Biochemist: The target is a putative intracellular protease from Staphylococcus saccharolyticus.

Target sequence: MLDEYADWKSCYLSPILNRSNEWSVQTVSISDSVISLGGFYTKIDTNHNEINPKYDLLLLIGGSSWFTENKTLYDFIQEAFNLNKNAGAICSAVDYLAKHVFLNHYQHTGNSIEIFRQFPKYNSHHNFQPEQIIQDKHFITANGTATLDFTEYVLKTIHFDTAENIKKQIFMNKYGFYEYCKRFGNPYT

Starting binder sequence: RTIDEEYAEFFKYMDEKTDSFRRRIEEADSEEERERLQEEWEEFVNENYARMQRLSSEFMAKYGLR

The predicted pose of the binder on its target:
């Protein structure tokens, strides 16, 4: 999580995970607090210096601060790739990965190939696909307009639930309760 | 001036610079000159990256919140 993070890109996924019995959510940043694009002051749970490397999933949430050049941020992301962590990046977070040569071995997407071509070290344009979301192995990249696709693909990658139940959850998020009931019946009765 | 016009003008500028750096590197006479040009290009991008990211974010926000 960096300053000016885009609240809506994480807001479906983080409650699903954190309210489960099997997952807990922890925020990580280069600073002790950040303010979201929505104006929410967010106290950061873990400084990069105190992160336990045994976490199971890394989510890189887009925002207006991914232009930041910070060695500790770079080293943290590099470690996640070296450890082959399950990882997802959405919007401008993917721009950072392209700029810093994290995408060379992955089929990927992002906001635009026109952004990535500006980066001197980006040499993987043949692996770019202009889709809302791309998964290659344990790695997910998403366009900034793909919040619900990002939520679905992350949940599938970690085997959070059956594919059918994940589809139903995404349907509920997208179309709402009354459309859900028409299609699947009332989940409370 | 609109966000659409500002976005287009900025990326035209960036594309022209990027194409120029690629040609200069391709035409360089020595490895020392290629390394110098690579560093100059990286510095250019770093100087413009914050603006590129803000313009991309504003363009996406115009359409992405609907």
């Amino acid at each position: 999580m960096l300053d000016e993070y885009a609240d809506w890109k994480s807001c479906y996924l983080s409650p699903i995970l954190n309210r489960s019995n099997e997952w807990s959510v922890q925020t990580v940043s280069i600073s002790d607090s950040v303010i979201s694009l929505g104006g929410f002051y967010t106290k950061i749970d873990t400084n990069h210096n105190e992160i336990n490397p045994k976490y199971d999933l890394l989510l890189l949430i887009g925002g207006s601060s991914w232009f930041t050049e910070n060695k500790t941020l770079y080293d943290f992301i590099q470690e996640a790739f070296n450890l082959n962590k399950n990882a997802g990046a959405i919007c401008s977070a993917v721009d950072y990965l392209a700029k810093h040569v994290f995408l060379n071995h992955y089929q990927h997407t992002g906001n635009s190939i026109e952004i990535f071509r500006q980066f001197p070290k980006y040499n993987s344009h043949h692996n770019f696909q202009p889709e809302q979301i791309i998964q290659d192995k344990h790695f997910i990249t998403a366009n900034g307009t793909a919040t619900l696709d990002f939520t679905e693909y992350v949940l599938k990658t970690i085997h959070f639930d059956t594919a059918e139940n994940i589809k139903k959850q995404i349907f509920m998020n997208k179309y709402g309760f009354y459309e859900y009931c028409k299609r699947f019946g009332n989940p409370y009765t | 001036r609109t966000i659409d016009e500002e976005y287009a003008e900025f990326f035209k500028y960036m594309d022209e610079k990027t194409d120029s750096f690629r040609r200069r590197i391709e035409e360089a006479d020595s490895e020392e000159e290629r390394e110098r040009l690579q560093e100059e290009w990286e510095e250019f991008v770093n100087e413009n990256y914050a603006r590129m990211q803000r313009l991309s974010s504003e363009f996406m926000a115009k359409y992405g919140l609907r």

Structural biologist: All the structures and outcomes here are model predictions, with no experimental test behind them.

Biochemist: What does I3L/Q53M do to the binder in the first round?

Structural biologist: Predicted binding is essentially unchanged, so the starting design remains the parent. Position 3 makes no lasting contact either way. In helix 2, Q53 hydrogen-bonds to the backbone of target W66 and F67. Methionine cannot keep those bonds and instead lies against target D95.

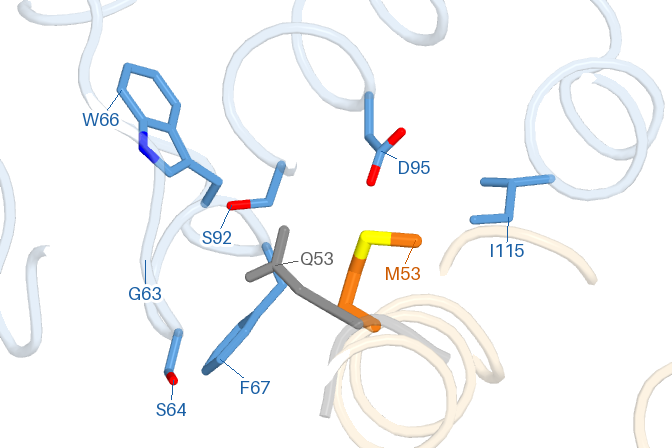
Q53M is shown near target W66, F67, S92 and D95, with the old side chain gray, the new one orange and target residues blue. Here and below, any dashes link polar atoms that lie close in one sampled model; the discussion ignores those that don't recur across predictions.

Biochemist: And V45S/Q53M/S57F, all in helix 2?

Structural biologist: This binder is predicted to bind more tightly and becomes the parent. S57 only grazes target S64, whereas phenylalanine spreads across target L37, G63 and S64, plausibly burying more surface. S45 gives up valine's contact with target F119 but hydrogen-bonds to the backbone of target Q118, and M53 meets target F67 and D95. No single substitution can take the credit.

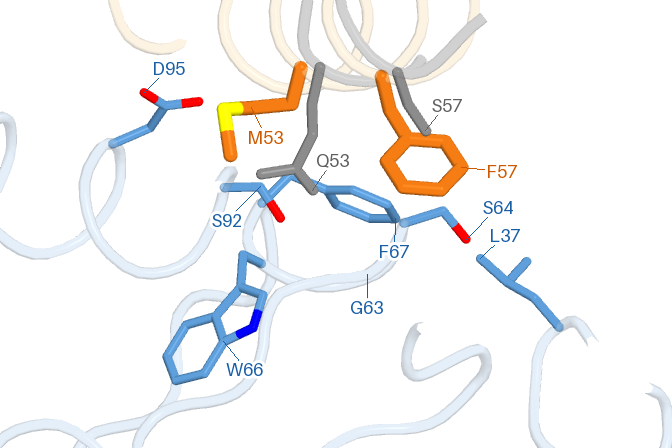
Q53M and S57F are shown with target L37, G63, S64, F67 and D95.

Biochemist: How does W41L/M52Y fare?

Structural biologist: Predicted binding is much weaker, and we keep the parent. In the parent's helix 2, W41 rests on target P120, and M52 nestles against target I115, Q118 and F119. The variant has no reliable bound arrangement, so I can only suggest that leucine covers too little or that tyrosine fits poorly.

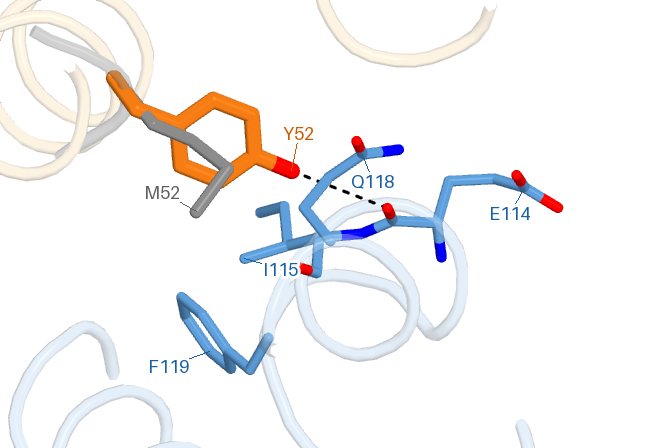
M52Y is shown with target I115, Q118 and F119.

Biochemist: What about F11M/R66A?

Structural biologist: The pair is predicted to improve binding and is carried forward. In helix 1, M11 keeps phenylalanine's contact with target I115 and also reaches target Q118. At the binder's tail, R66 has no stable partner, while A66 touches target W8 and uses its backbone to hydrogen-bond to target K9. Removing a positive charge near that lysine may help the tail settle.

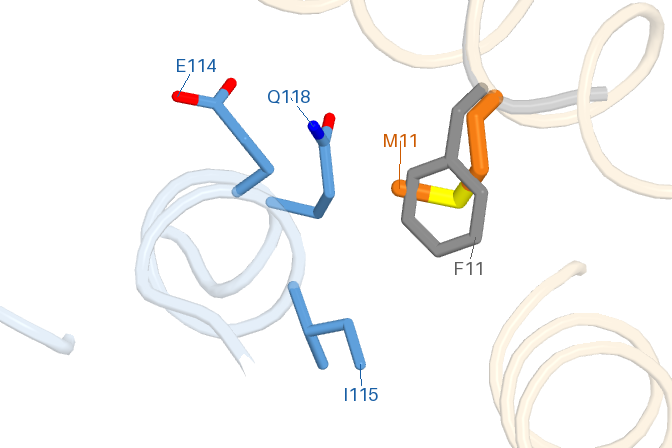
F11M is shown with target E114, I115 and Q118.

Biochemist: What happens with G64Y/A66Q in that tail?

Structural biologist: It underperforms the parent in silico and is dropped. Y64 gains a contact with target T145 that glycine lacks, but binder L65 shifts from T145 to target W8, and Q66 loses alanine's hold on W8 and K9. The bulkier residues seem to rearrange the tail unfavorably.

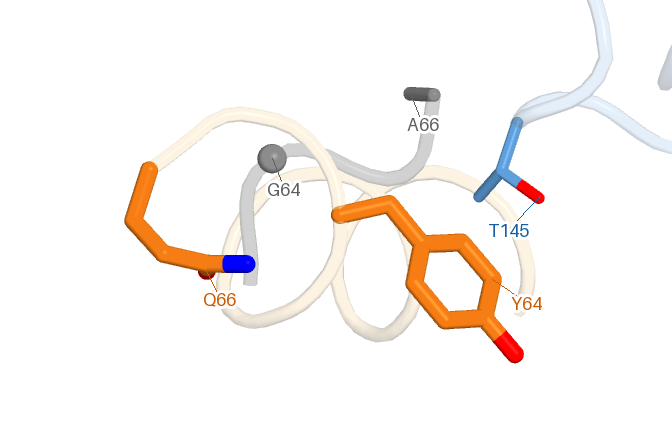
G64Y and A66Q are shown near target T145, with the old binder laid onto the new pose.

Biochemist: And E42K/M52F/L65R?

Structural biologist: This variant is predicted to bind more weakly, so the parent stays. K42 puts a positive charge beside target K121, a likely repulsion. F52 touches the same target residues as methionine, but binder M11 loses target I115 and Q118, perhaps crowded out by the ring. R65 keeps target T145 and adds a hydrogen bond to the backbone of target N111, without rescuing the combination.

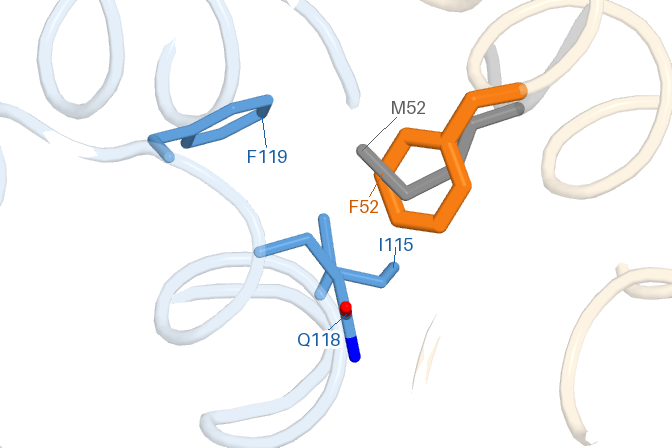
M52F is shown with target I115, Q118 and F119.

Biochemist: What comes of M14Q/M53L?

Structural biologist: Predicted binding is far weaker, and neither is kept. In helix 1, Q14 still touches target Q118, though it is more polar than methionine. Branched L53 contacts target W66 in place of F67 and D95, and binder M11 slips off target I115. Methionine's flexible reach may matter, but these modest shifts don't fully explain so large a drop.

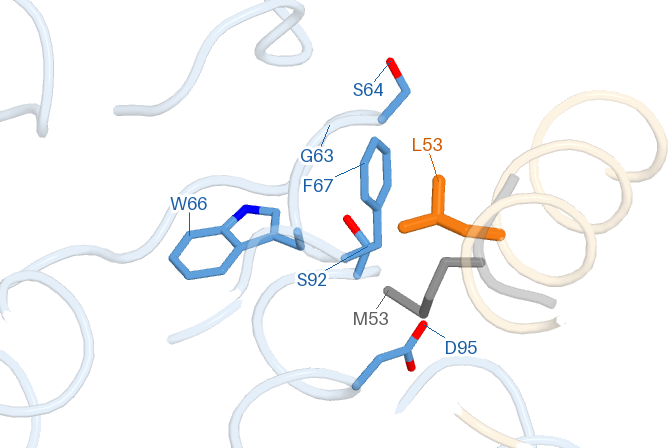
M53L is shown with target W66, F67 and D95.

Biochemist: How about Y49V/F57L/M60F, along helix 2?

Structural biologist: Together they are predicted to impair binding, so they are discarded. Y49 hydrogen-bonds to the backbone of target W66 and lies against target F67, E69, K99 and F119; valine retains only K99. L57 keeps target S64 but loses L37 and G63. F60 touches target N111, as methionine does. Losing the coverage of the original rings is the likely cost.

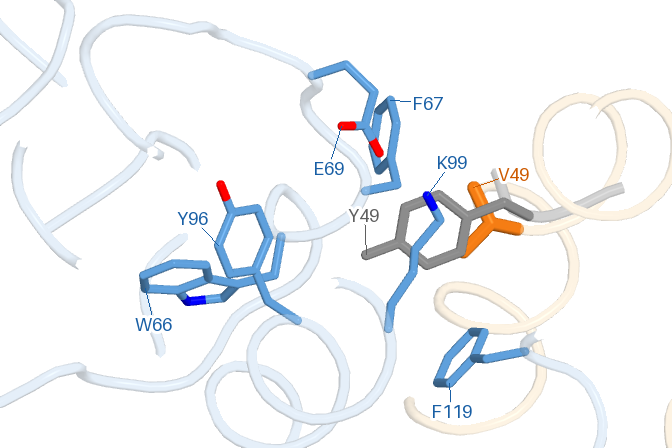
Y49V is shown with target W66, F67, E69, K99 and F119.

Biochemist: And Y49I/F57L/L65F?

Structural biologist: Predicted binding is weaker, and the parent stands. I49 reaches target K99 and F119 but cannot supply tyrosine's hydrogen bond. L57 again meets only target S64, F65 takes over leucine's contact with target T145, and binder M11 loses its contacts. Both this round and the previous one shrink positions 49 and 57 together, so their effects can't be separated.

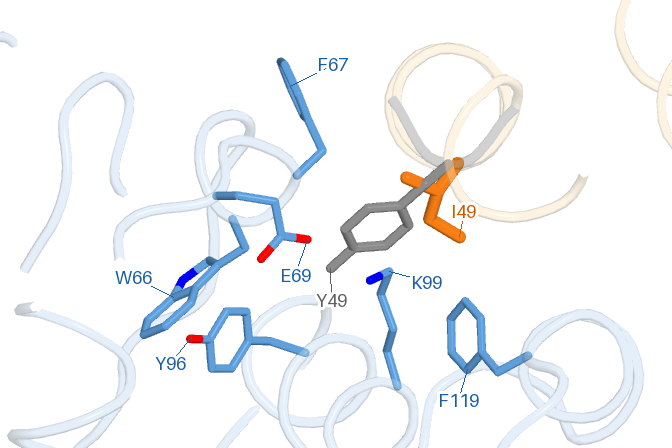
Y49I is shown with target W66, F67, K99 and F119.

Biochemist: What does Q38M/A50E/M60R give?

Structural biologist: It outperforms the parent in silico and replaces it. In helix 2, M38 settles onto target P120, which glutamine only skims, and a nonpolar chain suits the proline ring. E50 and R60 keep their predecessors' contacts with target F67 and N111, respectively. Elsewhere, binder E42 moves from P120 into a salt bridge with target K121, and binder R54 reaches F67. The gain may be shared among these shifts.

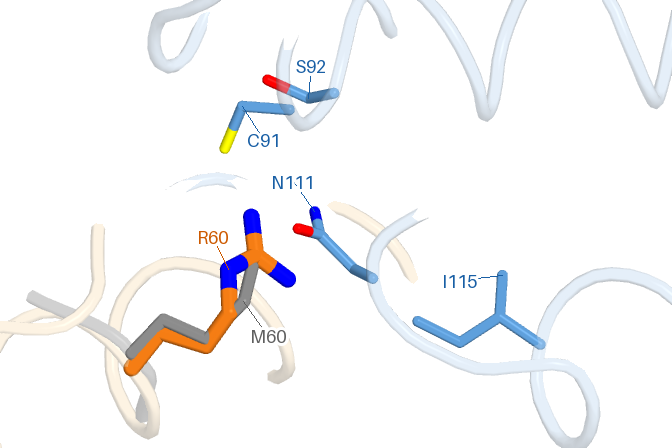
M60R is shown with target C91, S92, N111 and I115.

Biochemist: What is the result of W41N/S45L/R60Y?

Structural biologist: It is predicted to bind far more weakly and is set aside. N41 still touches target P120, but is much smaller than tryptophan. L45 contacts target Q118, F119 and P120 without serine's hydrogen bond, and Y60 only brushes target N111 and S112. Binder M38 loses P120 and E42 loses its salt bridge, suggesting that leucine's bulk or the missing tryptophan unsettles this stretch.

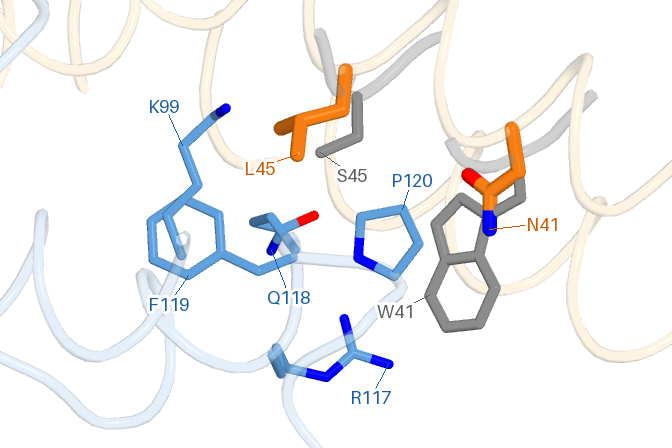
W41N and S45L are shown with target Q118, F119 and P120.

Biochemist: And D15N/S45V?

Structural biologist: Predicted binding is weaker, so the parent is retained. In helix 1, N15 hydrogen-bonds to target R117 and Q118. It escapes aspartate's repulsion from target E114 but forfeits the salt bridge to R117. V45 regains target F119 at the price of the hydrogen bond to Q118's backbone. Binder M14 and M52 also lose Q118 and target I115, respectively. Either lost polar interaction could contribute.

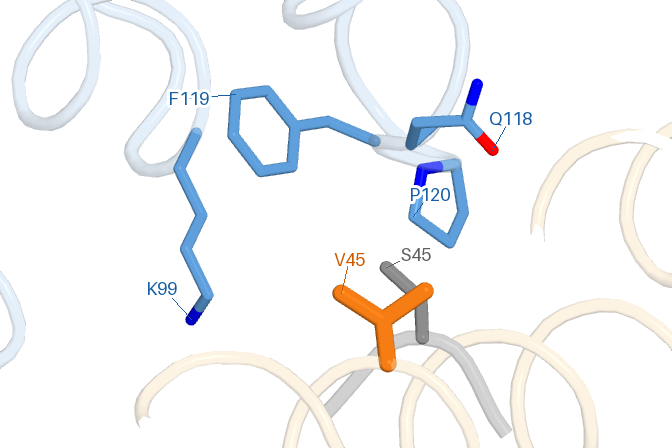
S45V is shown with target Q118, F119 and P120.

Biochemist: What about I3L/A61L?

Structural biologist: This pair is predicted to improve binding and becomes the parent. Position 3 still has no lasting target contact, and L61, in helix 2, just grazes target W8, which alanine does not. The contacts explain little here; leucine might instead support the binder's own fold.

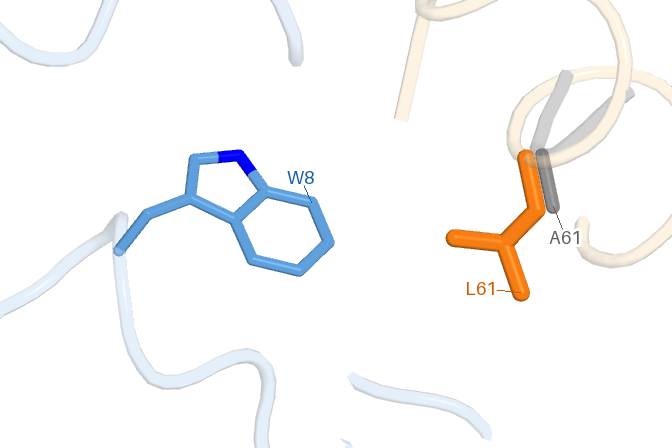
A61L is shown with target W8.

Biochemist: How does D15F/T18S/E42R do?

Structural biologist: It underperforms badly in silico, and the parent is kept. F15 leans on target E114 and Q118, giving up the salt bridge to target R117 and the hydrogen bond to Q118. S18 keeps threonine's bond to Q118 but loses contact with R117, and binder D19 also loses its salt bridge there. R42 touches target P120 and K121 but cannot pair with the lysine's charge. These basic target residues appear to want acidic partners.

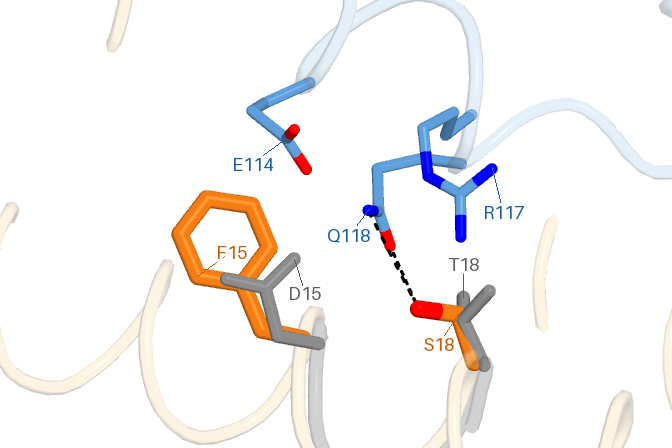
D15F and T18S are shown with target E114, R117 and Q118.

Biochemist: And N46D/R60T/L65S?

Structural biologist: The set is predicted to impair binding and is not adopted. In helix 2, D46 turns asparagine's hydrogen bond with target K99 into a salt bridge. However, T60 and S65 only skim target N111 and T145, respectively, where arginine and leucine make fuller contact. The shorter side chains may cost more than the charge pair offers.

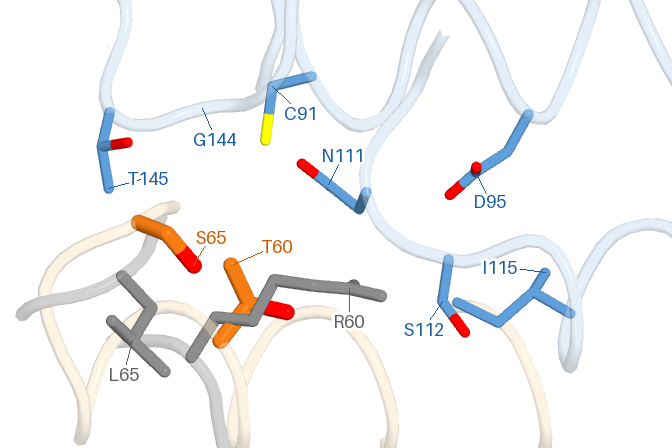
R60T and L65S are shown with target C91, N111, G144 and T145.

Biochemist: Which design is best overall?

Structural biologist: The parent from the I3L/A61L round, which also carries F11M/Q38M/V45S/A50E/Q53M/S57F/M60R/R66A. It is predicted to bind much more tightly than the starting design, with a confidently modelled interface.

Final binder sequence: RTLDEEYAEFMKYMDEKTDSFRRRIEEADSEEERERLMEEWEEFSNENYERMMRLSFEFRLKYGLA

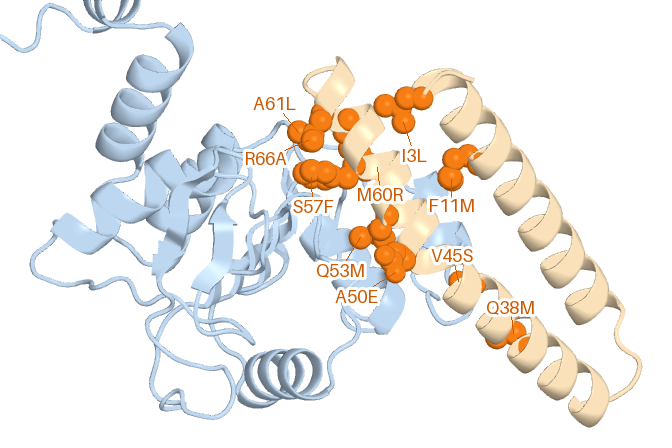
The final complex is shown with the target pale blue, the binder pale orange and side chains that differ from the start as orange spheres.

Biochemist: So what does this target want from a binder?

Structural biologist: Substitutions came in groups, so each preference is an inference. Along binder helix 2, the predictions favor aromatic residues at 41, 49 and 57: tryptophan on target P120, tyrosine spanning target F67, K99 and F119, and phenylalanine over target L37, G63 and S64. They favor flexible methionines at binder 11, 14 and 52 around target I115 and Q118, at 38 beside P120, and at 53 against F67 and target D95.

The favored polar partners are binder D15 and D19 for target R117, E42 for target K121, and T18 and a small S45 to hydrogen-bond with target Q118. Toward the tail, longer side chains at 60 and 65 suit target N111 and T145, with alanine at 66 beside target W8 and K9. The predictions argue against shrinking those aromatic residues, putting a ring at 52, enlarging 45 or 66, or removing the negative charge at 15 or 42.